Researcher: This site on transcription elongation factor Spt4 from Thermoprotei is mostly loops, with charged side chains interspersed among prolines and a few other nonpolar residues. A binder has to cover the nonpolar patches without stranding the polar groups beside them.

The target sequence is: MDRGKPEEGEGPCQGERKVSKRTSARFKCCLKCKALLPNQANICPNCKSSEFTTDWSGIVIVFDPENSAIAKTLNLTKPGRYAIRCK

The starting antibody Fv is: VH: EVQLQESGPSLVKPSQTLSLTCSVTGDSSTKNLWSWIRKFPGNKLEYMGYINNDGNTYYHPSLKSRISITRDTSKNQYYLQLNSVTTEDTATYYCARTDDGYWGQGTSVTVSS VL: DIVLTQSPATLSVTPGDSVSLSCRASQSVFYYLHWYQQKSHESPRLLIKYADINPSGIPSRFSGSGSGTDFTLSINSVETEDFGMYFCQQVFSRLQTFGGGTKLEIK

Co-folded model of the target and the binder:
């Protein structure tokens, strides 16, 4: 499920990895759980928070959080698309 | 892993309150939506609502005036209370953790005089 | 309410056939869609979560695809134990909703 043509998640220059303007314009980040969602979403499907930001960077895609070292490190418990930095 | 099991009466009279218990074994500490769902005769499914690990609830708008979902964390249980039942509430009731698809076995409830 | 419309209502096949079941949402649910199998007098069995992820223990002949409003469950080479009801569920909104189901039956 590669949506919005994001740059790869954890790249070598992750803190400075540029997200295309089109990708950033299509998605916002849930401040509670870091899920990336369409801008039309009013409620985060993961945690039901309504607090979002467009100030996010980095993408990680989690298929199996129980067997993912990155998901465990980031405290991600559900499959999905997440921002690395969400402020 | 988590297991969910419903318990409660199989027969309730009209105008009474239906009370069901969902007993949770295994990991009940994972943040999730602890849901009640019912399947009517004819196989139509209806999401009734949830309680989350913080105690916040959400109810189906058509049920909001007569539904209550509560929890007792010391017993690893959560509960459905549906007031003023009619024969249209006859259904199989499931408790479920729907974000990751764990469902109980279901309990059949008939509302009849 | 997000309405999920499943088609066909009934699908008659011979074991060994490959089939596709459709679920269409009245508005976008992104990838927040689950597929279940339910046999008579049993609880739903999760087959596919979040549009295209196979849970542990689900045979690889089941696969999911789609996003937004159009979703497909594919069964590659149907086996005799696969006959039963299949339904989709959206978990995008607080008011979660279910499709009306597709009955998979032996021809």
């Amino acid at each position: 499920m590669d949506r919005g043509k994001p740059e790869e998640g954890e790249g070598p220059c992750q803190g400075e990895r540029k997200v295309s303007k089109r990708t950033s314009a299509r998605f916002k980040c849930c401040l509670k759980c870091k899920a990336l969602l369409p801008n039309q979403a009013n409620i985060c499907p993961n945690c039901k928070s309504s607090e979002f930001t467009t100030d996010w960077s980095g993408i990680v895609i989690v298929f199996d959080p129980e067997n993912s070292a990155i998901a465990k490190t980031l405290n991600l418990t559900k499959p999905g698309r997440y921002a690395i930095r969400c402020k | 892993e988590v297991q969910l099991q419903e318990s409660g009466p199989s027969l309730v009279k009209p105008s009474q309150t239906l009370s069901l218990t969902c007993s949770v074994t295994g990991d009940s500490s994972t943040k999730n939506l602890w849901s009640w769902i019912r399947k009517f005769p004819g196989n139509k499914l209806e999401y009734m609502g949830y309680i989350n690990n913080d105690g916040n609830t959400y109810y189906h708008p058509s049920l909001k005036s007569r539904i209550s979902i509560t929890r007792d964390t010391s017993k690893n249980q959560y509960y459905l209370q549906l007031n003023s039942v009619t024969t249209e509430d006859t259904a199989t009731y499931y408790c479920a953790r729907t974000d990751d698809g764990y469902w109980g076995q279901g309990t059949s409830v008939t509302v009849s005089s | 309410d997000i309405v999920l419309t499943q088609s066909p209502a009934t699908l008659s096949v011979t074991p060994g056939d490959s089939v596709s079941l459709s679920c269409r949402a009245s508005q976008s649910v992104f990838y927040y869609l689950h597929w279940y199998q339910q046999k008579s007098h049993e609880s739903p069995r999760l087959l596919i979560k979040y549009a295209d992820i196979n849970p542990s223990g689900i045979p690889s002949r089941f696969s999911g695809s789609g996003s937004g409003t159009d979703f497909t469950l594919s069964i590659n080479s149907v086996e005799t134990e696969d006959f039963g009801m299949y339904f989709c569920q959206q978990v995008f909104s607080r008011l979660q909703t279910f499709g009306g189901g597709t009955k998979l039956e032996i021809k």

Numbering is sequential along each chain. Where does this Fv sit?

Modeller: All structures and binding outcomes here are computed predictions, not measurements. VL supplies most of the starting contacts, through Phe30, Tyr31 and Tyr32 in CDR-L1, Tyr50 and Ile53 in CDR-L2, and Phe92 and Arg94 in CDR-L3. VH Leu33 and Asp99 each meet a target lysine. This design is the first running best.

Researcher: What's the predicted binding outcome of VH p.Leu33Gly / VL p.Tyr31Ser?

Modeller: A large reduction. VH Leu33, in CDR-H1, rests against target Lys48. VL Tyr31 lies against target Met1 and Gly80 and hydrogen-bonds to the backbone of Arg81. Both replacements strip away packing surface, but their effects cannot be separated. The variant has no reliable placement on the target, and neither replacement is kept.

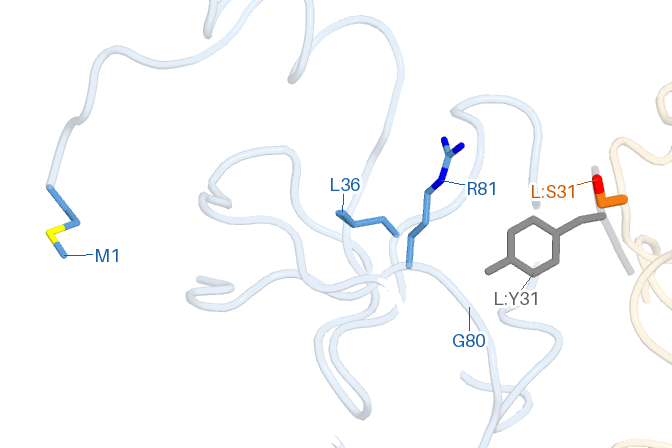
VL p.Tyr31Ser is shown with the old side chain gray, the new one orange, and target Met1, Leu36, Gly80 and Arg81 blue. Here and below, any dashes link polar atoms that lie close in one sampled model; the text follows the consensus of the predictions, so the two can differ.

Researcher: Report the expected binding outcome of VH p.Asp99Ser / VL p.Tyr32Trp relative to the running best.

Modeller: Likely much impaired, so the pair is dropped. VH Asp99, in CDR-H3, forms a salt bridge with target Lys78, which neutral serine cannot do. VL Tyr32 sits against target Leu37 and Pro45, where tryptophan may be too bulky. The new contacts are uncertain, and either replacement could be responsible.

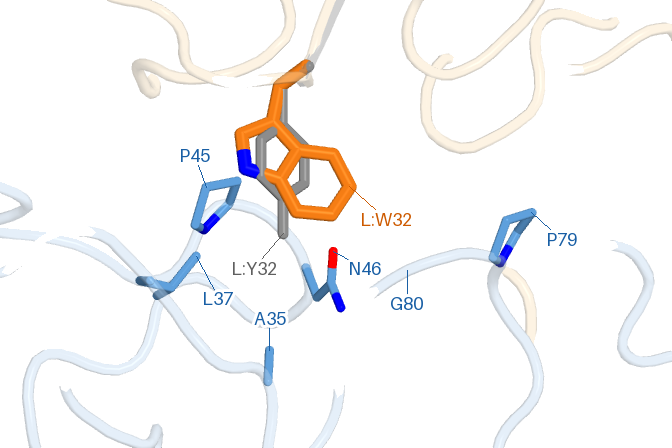
VL p.Tyr32Trp is overlaid on the earlier design's pose, near target Leu37, Pro45 and Asn46.

Researcher: Does predicted binding get worse or better with VL p.Ser93Tyr?

Modeller: Much worse, most likely. VL Ser93, in CDR-L3, has no consistent target contact, and the variant cannot be placed with confidence, so contacts do not explain this. A large ring might disturb the loop between VL Phe92 and Arg94. Serine stays.

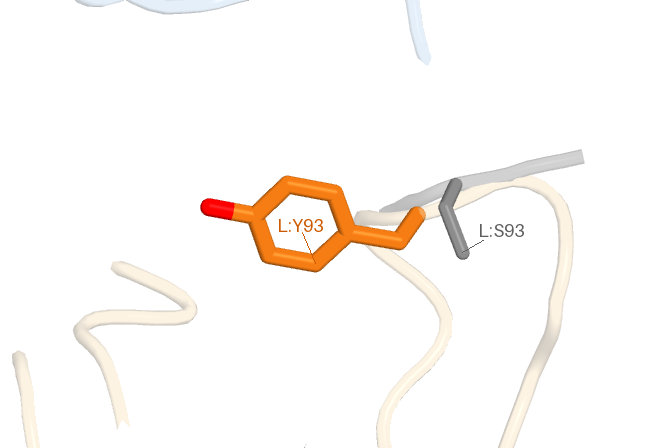
VL p.Ser93Tyr is shown with no target residue near enough to draw.

Researcher: Classify the modelled effect of VL p.Phe92Met on binding as increased, decreased or unchanged.

Modeller: Decreased. VL Phe92 lies against target Ala41 and Pro45. Aromatic faces pair well with proline rings, and flexible methionine may be a poor substitute, although its position is unresolved. Phenylalanine is retained.

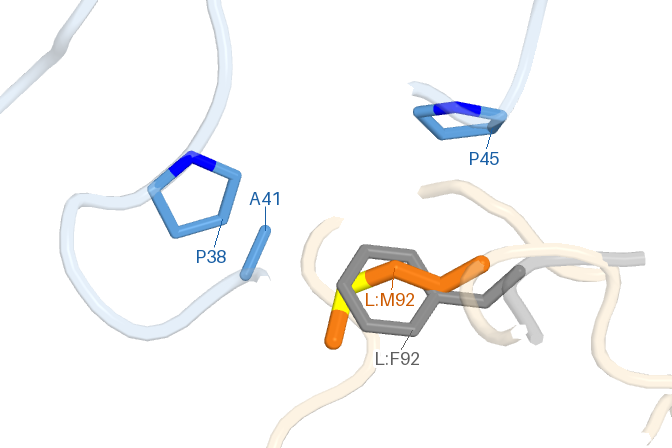
VL p.Phe92Met appears beside target Pro38, Ala41 and Pro45.

Researcher: Tell me if VL p.Tyr31Ile compromises or strengthens binding.

Modeller: Predicted binding is compromised, so tyrosine remains. Isoleucine has neither a ring to lay against target Met1 and Gly80 nor a polar side chain to bond with the Arg81 backbone. Either loss could matter, and there is no dependable pose to distinguish them.

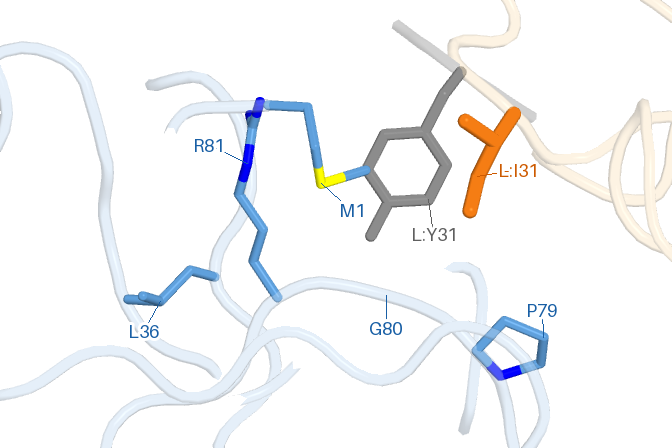
VL p.Tyr31Ile is drawn with target Met1, Pro79, Gly80 and Arg81.

Researcher: What's the computed binding outcome of VH p.Leu33Trp?

Modeller: A large reduction, and the running best stands. Tryptophan could in principle cover the hydrocarbon stem of target Lys48, the residue leucine touches, yet no clear binding arrangement emerges. Its double ring may be the wrong size or shape for this spot.

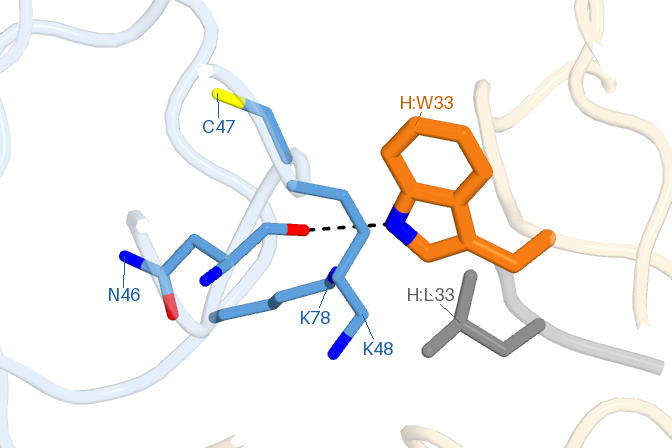
VH p.Leu33Trp appears with target Asn46, Cys47, Lys48 and Lys78.

Researcher: Report the expected binding outcome of VH p.Tyr50Asp.

Modeller: Likely much impaired relative to the running best. VH Tyr50, in CDR-H2, only grazes target Lys48, which hardly explains so large a loss. Aspartate might seem a natural partner for lysine, but the variant has no trustworthy pose to show such a pairing. Perhaps the ring supports neighbouring binder loops. It stays.

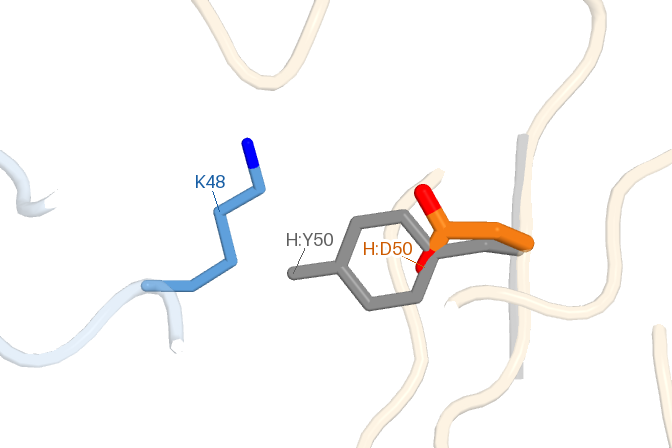
VH p.Tyr50Asp is superimposed on the earlier design's pose beside target Lys48.

Researcher: Does modelled binding get worse or better with VH p.Asp99Glu / VL p.Tyr32Phe?

Modeller: Much worse, most likely, although both replacements are conservative. Glutamate keeps the charge that pairs with target Lys78 but extends it by one carbon. Phenylalanine keeps the ring that meets target Leu37 and Pro45 but lacks the hydroxyl. The new geometry is uncertain, and this step alone cannot assign blame. Neither is kept.

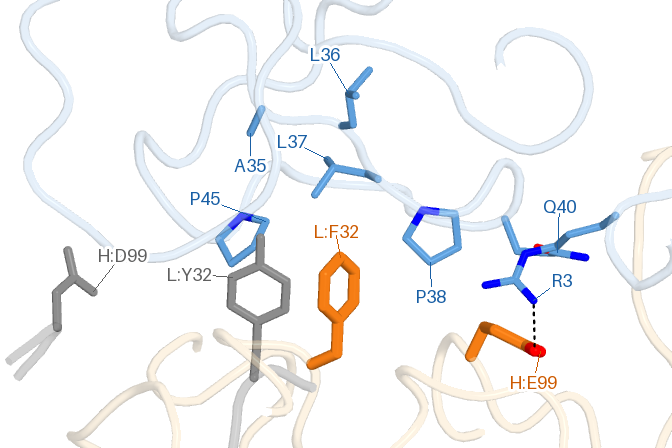
VL p.Tyr32Phe / VH p.Asp99Glu is shown with target residues including Leu37, Pro38 and Pro45.

Researcher: Classify the predicted effect of VL p.Phe92Leu on binding.

Modeller: Decreased, so phenylalanine stays. Leucine, like methionine, is nonpolar and yields no reliable pose. Together they suggest that target Ala41 and Pro45 favor a flat aromatic face, and that hydrophobicity alone is insufficient.

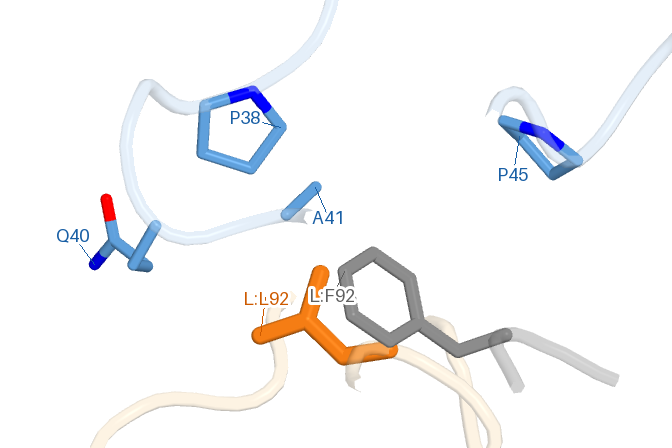
VL p.Phe92Leu is drawn beside target Pro38, Gln40, Ala41 and Pro45.

Researcher: Tell me if VL p.Tyr32Phe alone compromises or strengthens binding.

Modeller: Predicted binding is severely compromised, and tyrosine is retained. Removing the hydroxyl is enough for a large loss, so the earlier pair says little about glutamate at VH 99. Packing against target Leu37 and Pro45 does not explain this, and the variant's contacts are unresolved. I infer a polar role for the hydroxyl.

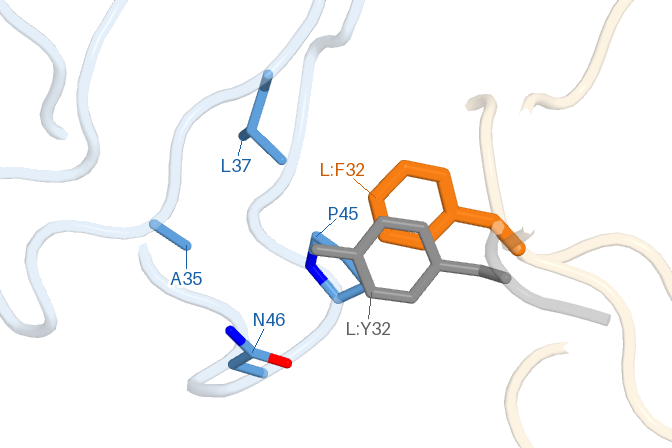
VL p.Tyr32Phe appears with target Ala35, Leu37, Pro45 and Asn46.

Researcher: What's the predicted binding outcome of VL p.Tyr32Val?

Modeller: A large reduction. Valine lacks both ring and hydroxyl, and may be too short to span target Leu37 and Pro45. The variant finds no convincing placement and is set aside.

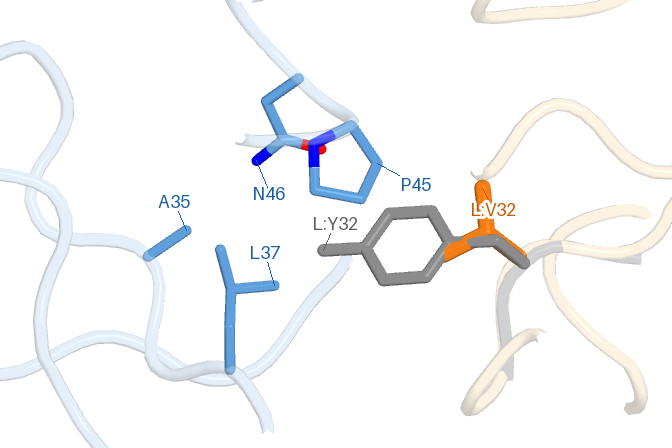
VL p.Tyr32Val is laid onto the earlier design's pose near target Leu37, Pro45 and Asn46.

Researcher: Report the expected binding outcome of VL p.Tyr32Ile.

Modeller: Likely much impaired relative to the running best, which stands. Isoleucine offers target Leu37 and Pro45 more hydrocarbon than valine does, but its placement is also uncertain. Extra nonpolar bulk apparently cannot stand in for tyrosine.

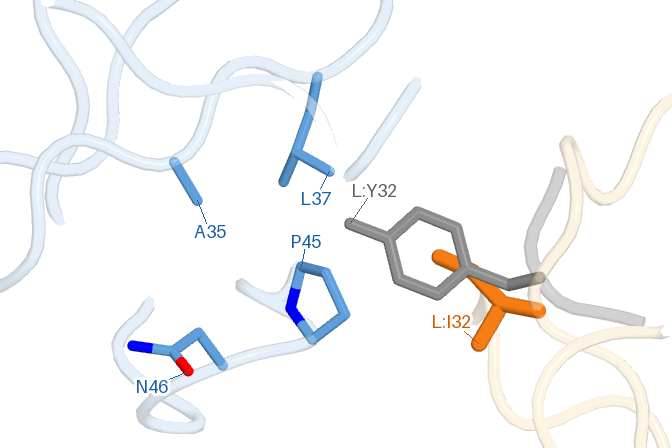
VL p.Tyr32Ile is shown beside target Ala35, Leu37, Pro45 and Asn46.

Researcher: Does predicted binding get worse or better with VL p.Tyr32Lys?

Modeller: Much worse, most likely. Lysine has reach and a polar tip, but would bring a charge toward nonpolar target Leu37 and Pro45. No firm pose confirms that. The replacements at VL 32 collectively suggest a need for ring and hydroxyl together, so tyrosine stays.

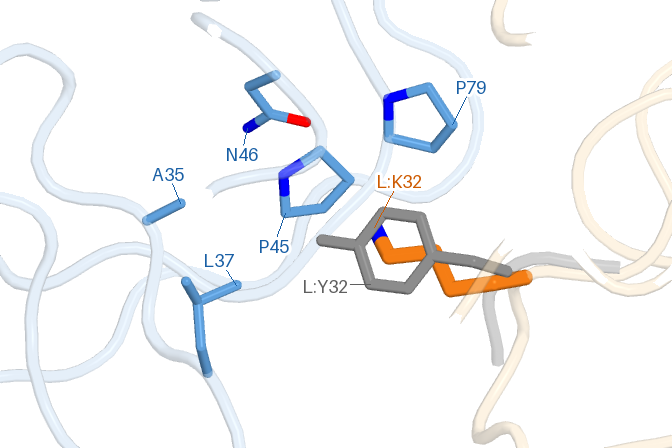
VL p.Tyr32Lys is drawn with target Leu37, Pro45, Asn46 and Pro79.

Researcher: Classify the modelled effect of VH p.Leu33Tyr on binding.

Modeller: Increased, and this becomes the running best. Tyrosine preserves leucine's contact with target Lys48 and adds a hydrogen bond to the backbone of target Cys47. VH Tyr50 now also settles against that lysine. A single ring tipped with a hydroxyl seems to supply a fit and a polar contact that tryptophan cannot match.

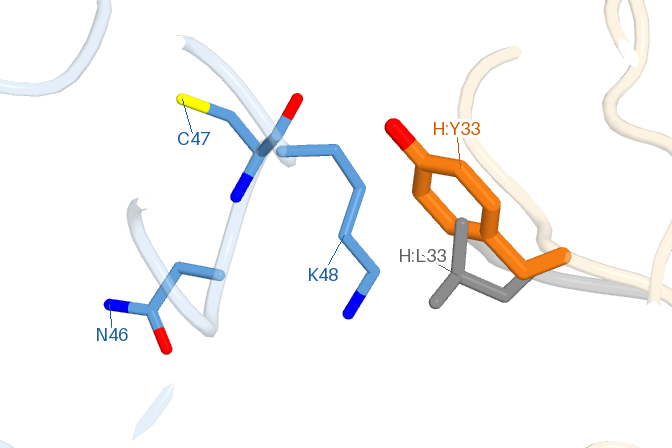
VH p.Leu33Tyr appears beside target Asn46, Cys47 and Lys48.

Researcher: Tell me if adding VL p.Tyr50Met compromises or strengthens binding.

Modeller: Predicted binding is severely compromised. In the running best, VL Tyr50 rests on target Pro79, and its backbone hydrogen-bonds to target Arg3. Methionine has the same backbone groups, so losing the ring against proline is the likelier cause, though the new contacts are unknown. It is not carried forward.

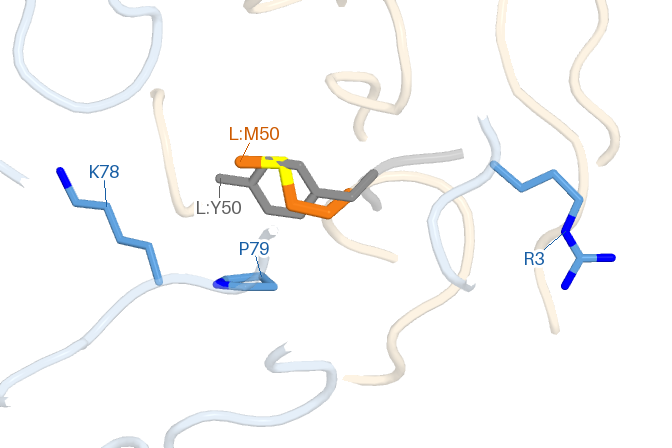
VL p.Tyr50Met is shown with target Arg3, Lys78 and Pro79.

Researcher: What's the computed binding outcome of VH p.Lys31Leu / VL p.Tyr31His?

Modeller: A large improvement, and both join the running best. VH Lys31, in CDR-H1, has no consistent contact, whereas leucine lies against target Lys32 and Cys33. VL Tyr31 touches target Arg3, Gly80 and Arg81 and bonds to the Arg81 backbone. Histidine touches target Arg3 and Pro79 and bonds to the Pro79 backbone instead.

The pose also shifts. VH Asp54 gains a salt bridge with target Lys32, VH Asn52 bonds to the backbone of target Lys48, and VH Tyr33 meets target Asn46 while losing its bond to Cys47. VL Phe30 leaves target Phe27, and VL Tyr32 leaves target Leu37. Removing a positive charge near target Lys32 may help, as may the smaller ring at VL 31, but neither replacement can be credited alone.

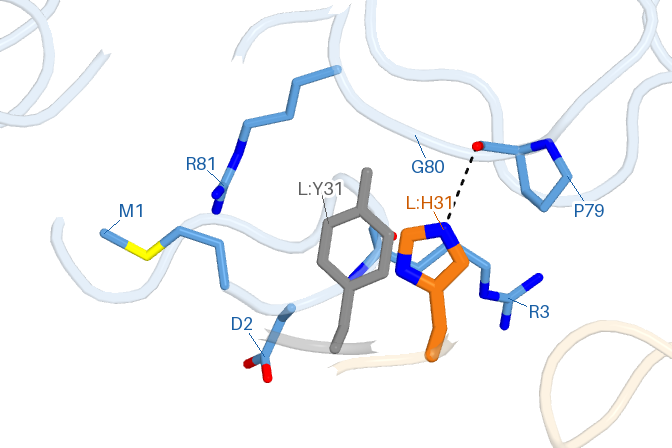
VL p.Tyr31His is drawn with target Arg3, Pro79, Gly80 and Arg81.

Researcher: Report the expected binding outcome of VL p.Phe30Gln.

Modeller: Likely improved relative to the running best, so it is kept. Phenylalanine lies against target Pro38, while glutamine only brushes target Glu7, and VH Tyr33 loses its contact with target Asn46. These contacts do not explain the gain. A neutral polar side chain may simply suit this edge of the interface.

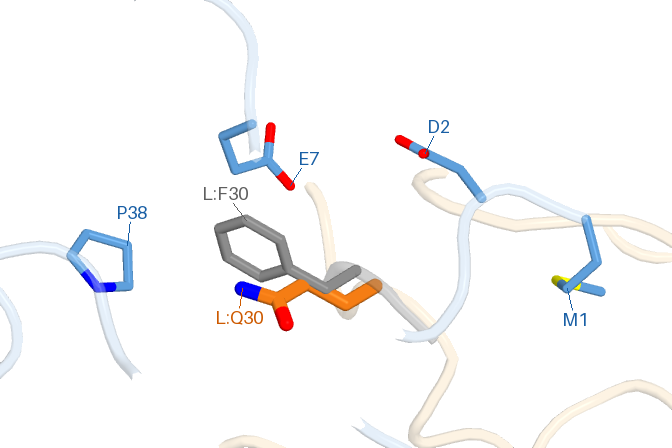
VL p.Phe30Gln appears with target Met1, Asp2, Glu7 and Pro38.

Researcher: Which design is best overall?

Modeller: The one carrying VH p.Lys31Leu / VH p.Leu33Tyr / VL p.Phe30Gln / VL p.Tyr31His. It is predicted to bind far better than the start, with a confidently modelled interface.

Its sequence is: VH: EVQLQESGPSLVKPSQTLSLTCSVTGDSSTLNYWSWIRKFPGNKLEYMGYINNDGNTYYHPSLKSRISITRDTSKNQYYLQLNSVTTEDTATYYCARTDDGYWGQGTSVTVSS VL: DIVLTQSPATLSVTPGDSVSLSCRASQSVQHYLHWYQQKSHESPRLLIKYADINPSGIPSRFSGSGSGTDFTLSINSVETEDFGMYFCQQVFSRLQTFGGGTKLEIK

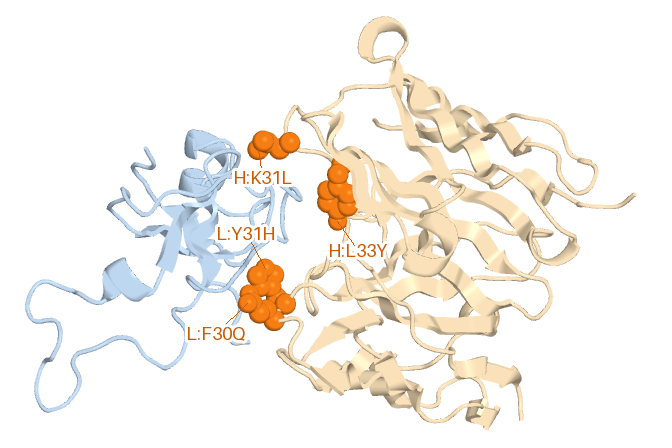
The whole final complex shows the target in pale blue, the binder in pale orange, and side chains that differ from the start as orange spheres.

Researcher: What does this target want from a binder?

Modeller: The predictions favor aromatic rings on its prolines: VL Tyr32 and Phe92 on target Pro45, and VL Tyr50 on target Pro79. In the final design VL Tyr32 also hydrogen-bonds to target Asn46, which may explain the need for its hydroxyl. Target Lys48 is held by VH Tyr33 and Tyr50, with hydrogen bonds from the backbone of VL Val91, Phe92 and Ser93.

They also favor leucine at VH 31 together with histidine at VL 31, and polar glutamine at VL 30. Salt bridges join VH Asp54 to target Lys32, VH Asp99 to target Lys78, VL Asp52 to target Arg3, and VL Lys49 to target Glu66, though no step isolates their value.

On these predictions, avoid replacing VL Tyr32, even with phenylalanine, or giving up the rings at VL 31, VL 50, VL 92 and VH 50. Avoid tryptophan at VH 33 and tyrosine at VL 93 as well. This site appears to reward rings of the right size, with polar groups placed to meet its loops.